User: The target is a phage gp6-like head-tail connector protein: MLEKIKLALRIDDDSLDEEIQDSIDAAKADLKLSGVVESKIVETDPLIIRAIKTFCKCEFSTDDKESERYKDSYEMIKNHLTLSIDYTTEVTL

The starting binder is a nanobody: QLQLVESGGGLVQAGGSMRLSCAASRNIINYVVGWHRQAPGKQRELVAKIGKNFISYADSVKGRFTISRDNTKNTVYLQMNSLKVEDTAVYYCAAVSTSTLDHYWGQGTQVTVSS

Where does it sit?

Model: On a helical surface where the target's Ala29 and Leu33 form a hydrophobic patch among charged residues, including Asp30, Lys32 and Glu75. All three binder CDR loops take part, along with framework residues His36 and Leu46. Numbering is sequential along each chain, with no antibody scheme. The structures, and each change's effect on binding, are computed rather than measured.

User: What does H103W, in CDR3, do in the first trial?

Model: It is predicted to diminish binding. Histidine rests against the target's Lys32, whereas the tryptophan variant cannot be placed reliably. The larger ring may fit poorly there. The starting design remains the running best.

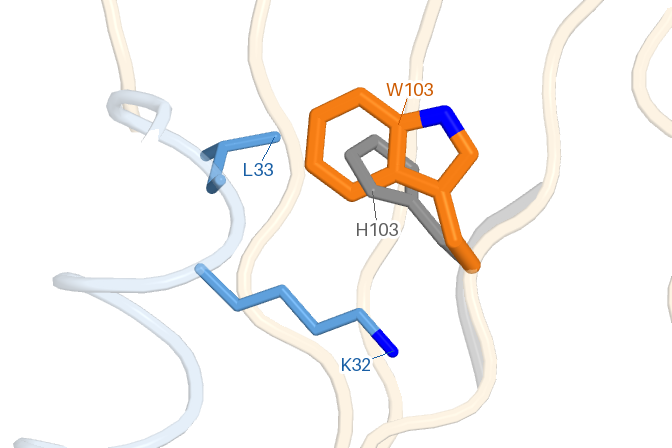
H103W beside target Lys32 and Leu33, with the old side chain gray, the new one orange and target residues blue. Only one of the repeated predictions is pictured each time, with dashes for its possible hydrogen bonds; a bond that most other predictions lack is treated as absent in the text.

User: And V32W, in CDR1?

Model: Predicted affinity is far lower. Valine sits against the target's Ala29 and Leu33, and with tryptophan no dependable complex emerges. There is probably too little room for a double ring so close to the helix.

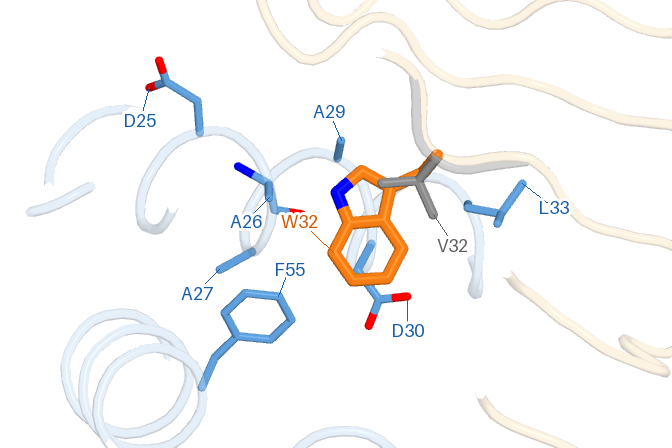
V32W laid onto the earlier design's pose, near target Ala26, Ala29, Asp30 and Leu33.

User: How does L101Y fare in CDR3?

Model: It comes out far behind in the prediction. Leucine lies against the target's Lys28, Ala29 and Glu38, while its backbone hydrogen-bonds to target Lys32. The variant's placement is uncertain; a longer, rigid tyrosine may disturb both kinds of contact.

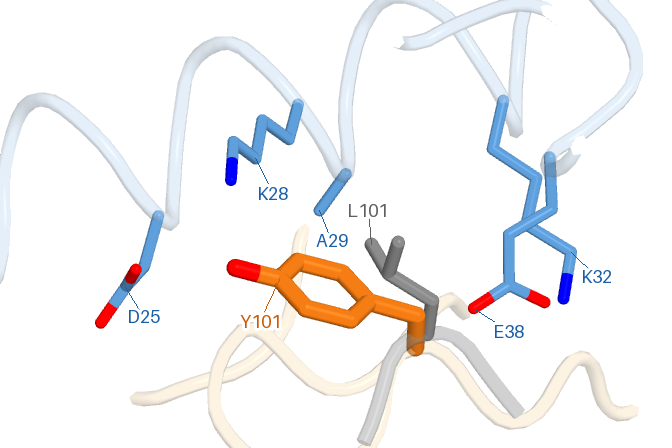
L101Y with target Asp25, Lys28, Ala29, Lys32 and Glu38.

User: What about S56K, in CDR2?

Model: It is computed to be strongly unfavorable. Serine only grazes the target's Glu75. Lysine could in principle pair with that acid, but no reliable binding arrangement is found, so a nearby opposite charge is apparently not enough.

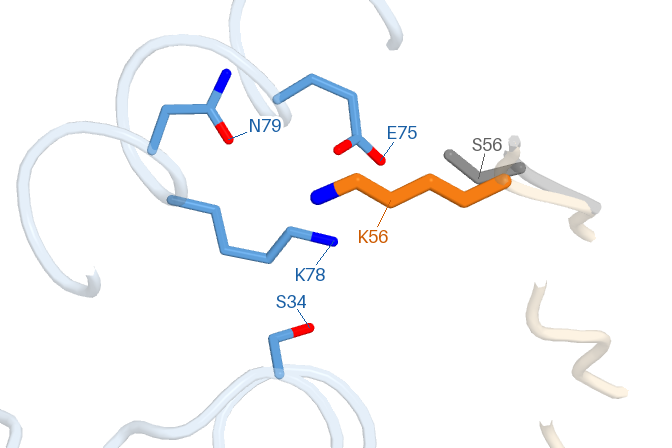
S56K laid onto the earlier design's pose, near target Ser34, Glu75, Lys78 and Asn79.

User: What happens with S97T, in CDR3?

Model: Predicted affinity is much lower. Serine has only marginal contact with the target's Ala29, and the threonine variant has no well-defined position on the target. The contacts do not explain so large an effect from one methyl group.

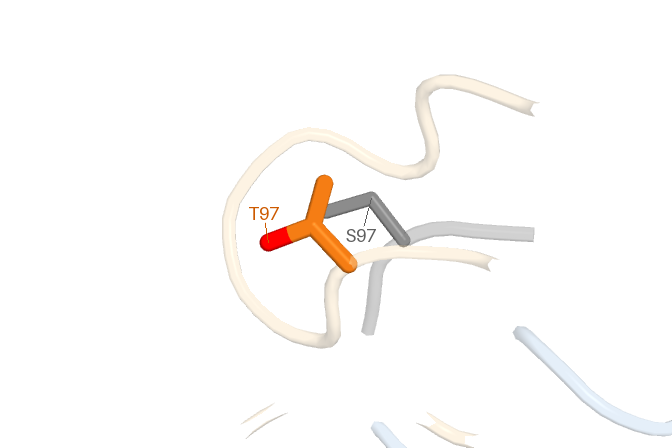
S97T, with no target residue close enough to be drawn.

User: And N53K, in CDR2?

Model: This replacement is predicted to boost binding. Asparagine hardly reaches the target's Glu59, while lysine lies against it and forms a salt bridge with target Glu19. A long, positive side chain seems to suit this acidic corner. N53K is carried into the running best.

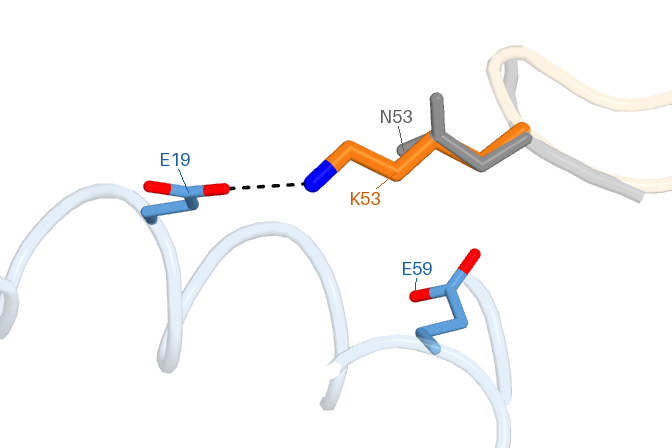
N53K with target Glu19 and Glu59.

User: What does H103L do in CDR3?

Model: It comes out ahead in the prediction and joins N53K in the running best. Leucine touches the target's Lys32 less than histidine does. Elsewhere, binder Ser56 gains a hydrogen bond to target Glu75, and binder Thr98 loses contact with target Ala29. The benefit may be indirect, through a small shift in how the nanobody sits.

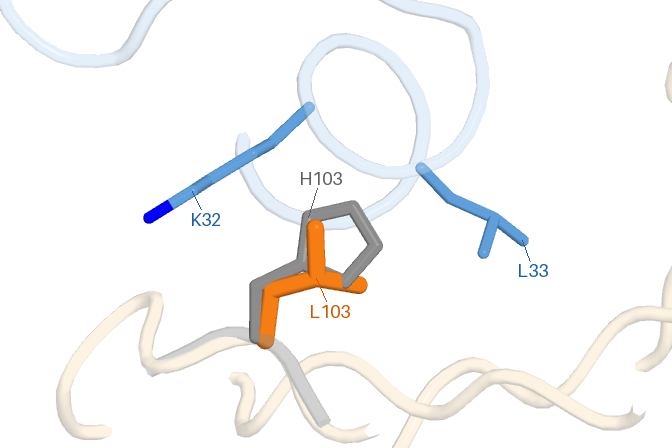
H103L with target Lys32 and Leu33.

User: How about G34P, in CDR1?

Model: It is predicted to diminish binding sharply. Glycine just brushes the target's Leu33, and the proline variant yields no trustworthy complex. Proline restricts the backbone and removes an amide hydrogen, which may distort this part of the nanobody.

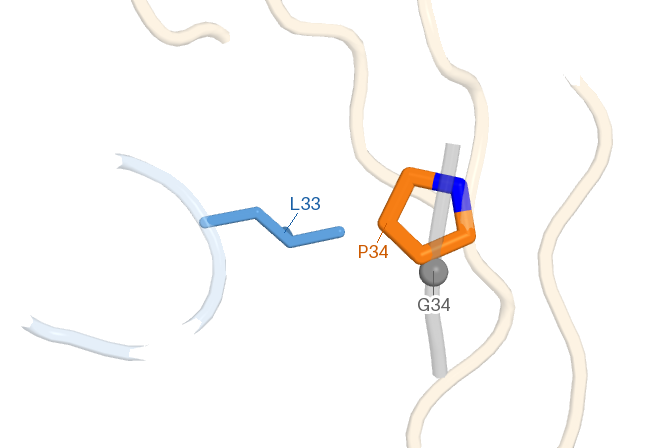
G34P with target Leu33.

User: And L101E, in CDR3?

Model: Predicted affinity is far lower. Leucine's contacts with the target's Lys28, Ala29, Lys32 and Glu38 give way to an uncertain placement. Glutamate may be costly to bury, especially near Glu38. Together with the tyrosine trial, this suggests that both leucine's shape and its nonpolar character matter.

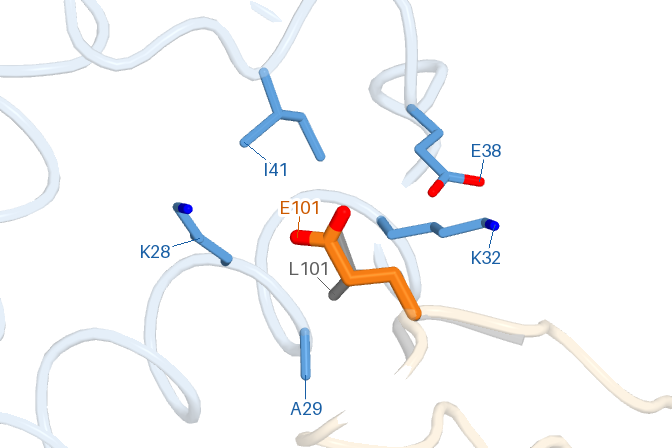
L101E with target Lys28, Ala29, Lys32, Glu38 and Ile41.

User: What is the result of F54M, in CDR2?

Model: It is computed to be favorable. Phenylalanine contacts the target's Asp30 and Phe55. Methionine gives up Asp30, keeps Phe55 and adds target Cys58, Lys71 and Tyr74. Its flexible chain plausibly follows this largely nonpolar surface better than a flat ring. The running best now carries N53K, F54M and H103L.

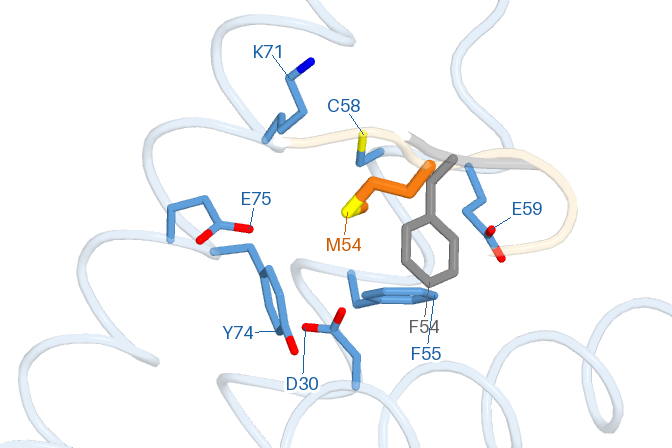
F54M with target Asp30, Phe55, Cys58, Lys71 and Tyr74.

User: What if K53N restores the original asparagine?

Model: It comes out behind in the prediction. Asparagine hydrogen-bonds to the target's Glu59, but the salt bridge to target Glu19 disappears, and binder Met54 loses contact with target Lys71. The hydrogen bond apparently does not cover those losses.

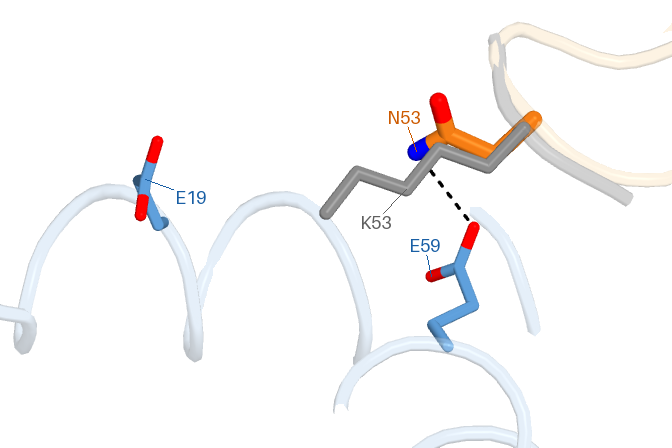
K53N with target Glu19 and Glu59.

User: And K53L at the same position?

Model: Predicted affinity is lower. Like lysine, leucine lies against the target's Glu59, but it cannot form the salt bridge to Glu19. That points to lysine's charge contributing something beyond its hydrocarbon stem.

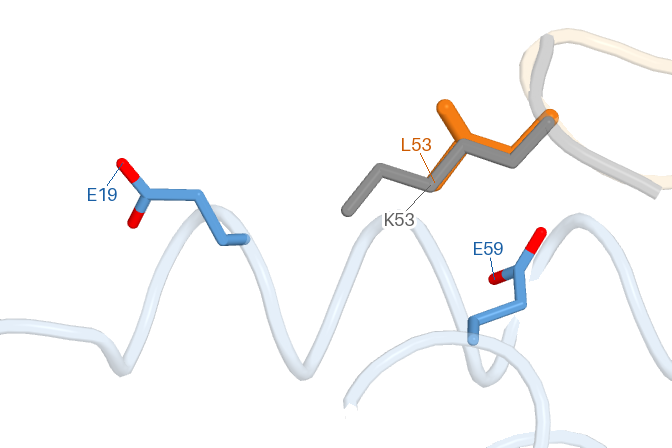
K53L with target Glu19 and Glu59.

User: What about K53A?

Model: It is computed to be unfavorable. Alanine scarcely reaches the target's Glu59 and has no charge to offer Glu19. All three alternatives to lysine lose the same salt bridge, which supports its importance. Binder Lys53 stays.

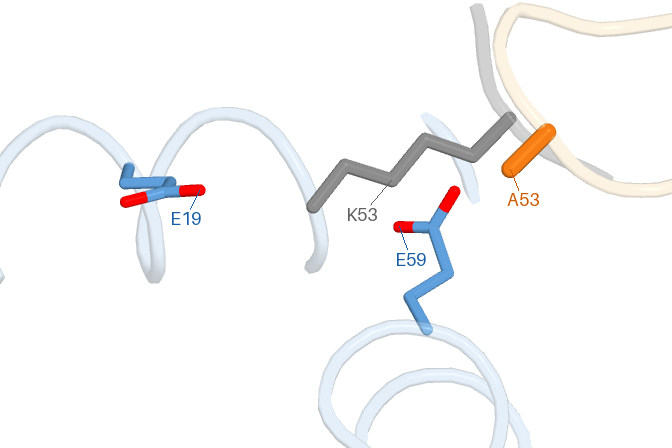
K53A with target Glu19 and Glu59.

User: How does S56Y fare in CDR2?

Model: It falls far behind in the prediction. In the running best, serine both touches and hydrogen-bonds to the target's Glu75. Tyrosine keeps the contact without the bond, and binder Met54 loses target Lys71. Since lysine also fares badly here, the position seems to need a small side chain.

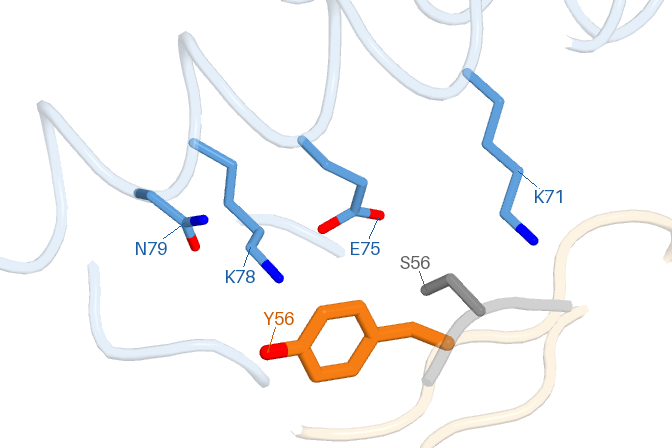
S56Y with target Lys71, Glu75, Lys78 and Asn79.

User: And A94I, at the base of CDR3?

Model: It is predicted to diminish binding. Either residue only skims the target's Leu33, but other contacts shift. Binder Val32 gains target Leu33, binder Leu103 gains target Lys32, and binder Lys53 hydrogen-bonds to the backbone of target Glu59. Binder His36, however, loses its packing against Leu33, which may outweigh those additions.

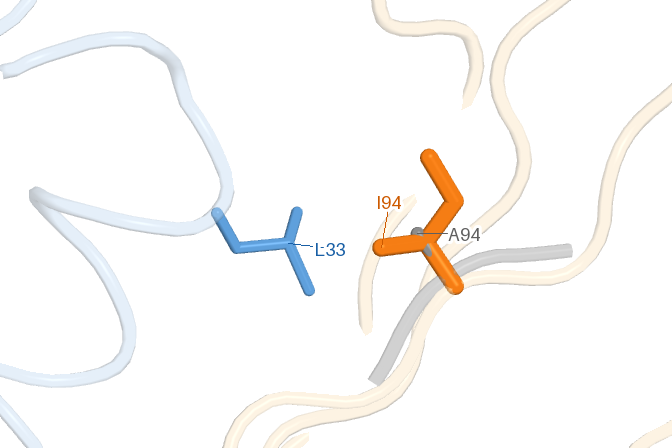
A94I with target Leu33.

User: What does M54W do in CDR2?

Model: It is computed to be highly unfavorable. Tryptophan keeps the target's Phe55 and picks up Glu59, but loses methionine's contacts with target Cys58, Lys71 and Tyr74. As with phenylalanine, a rigid aromatic group seems unable to reach where methionine does.

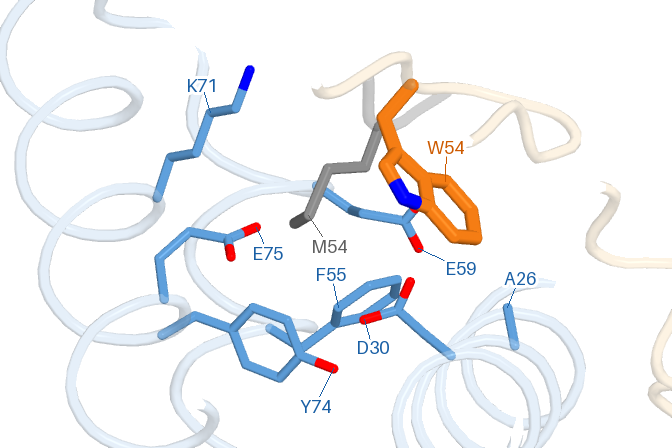
M54W with target Phe55, Glu59, Lys71 and Tyr74.

User: How about V32I, in CDR1?

Model: Predicted affinity is lower. In the running best, valine contacts the target's Ala29 and Asp30, while isoleucine contacts Ala26, Ala29 and Leu33. That exchange gives no clear explanation, though the tryptophan trial also suggests limited room.

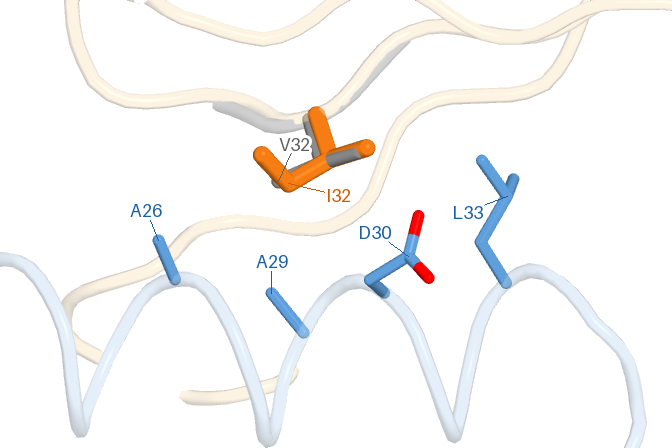
V32I with target Ala26, Ala29, Asp30 and Leu33.

User: And V33M, next to it?

Model: Predicted affinity is essentially unchanged. Both side chains have minimal contact with the target's Leu33. Binder Lys53 gains a hydrogen bond to the backbone of target Glu59, while binder Leu46 loses contact with Leu33. The replacement is not kept.

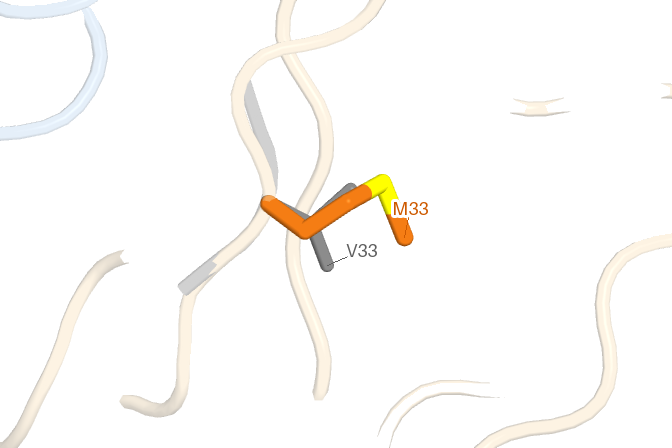
V33M, with no target residue close enough to be drawn.

User: What happens with I55Q, in CDR2?

Model: It comes out about level in the prediction, and the running best stands. Either residue hydrogen-bonds to the target's Lys71 through its own backbone, which probably explains why swapping the side chain matters little.

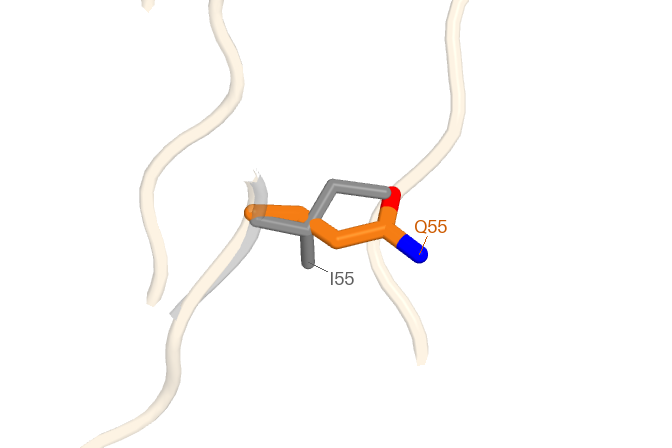
I55Q, with no target residue close enough to be drawn.

User: Which design is best overall?

Model: The one carrying N53K, F54M and H103L: QLQLVESGGGLVQAGGSMRLSCAASRNIINYVVGWHRQAPGKQRELVAKIGKKMISYADSVKGRFTISRDNTKNTVYLQMNSLKVEDTAVYYCAAVSTSTLDLYWGQGTQVTVSS

Its predicted affinity is far higher than the starting design's, and its interface is modelled with confidence.

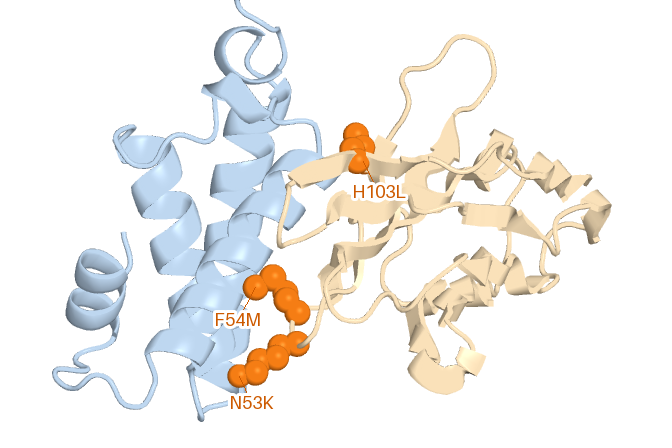
The whole final complex, with the target pale blue, the binder pale orange and the side chains changed by N53K, F54M and H103L as orange spheres.

User: What does this target want from a binder?

Model: The predictions favor compact nonpolar side chains around the target's Ala29 and Leu33, supplied by binder Val32, Leu46, Val96 and Leu101, with binder His36 hydrogen-bonding to the backbone of Leu33. At binder position 103, leucine is preferred to histidine or tryptophan despite little direct contact.

In CDR2, they favor positive charge facing the target's acids: binder Lys53 pairs with Glu19, and the untested binder Lys52 and Lys49 pair with Asp22 and Asp30. Binder position 54 does best with flexible methionine against target Phe55, Cys58, Lys71 and Tyr74, and position 56 with a small serine that hydrogen-bonds to target Glu75.

Binder positions 33 and 55 tolerate the replacements tried. The predictions argue against added bulk at binder positions 32, 56, 94 and 97, proline at 34, aromatic rings at 54, tyrosine or glutamate at 101, and removing the positive charge at 53.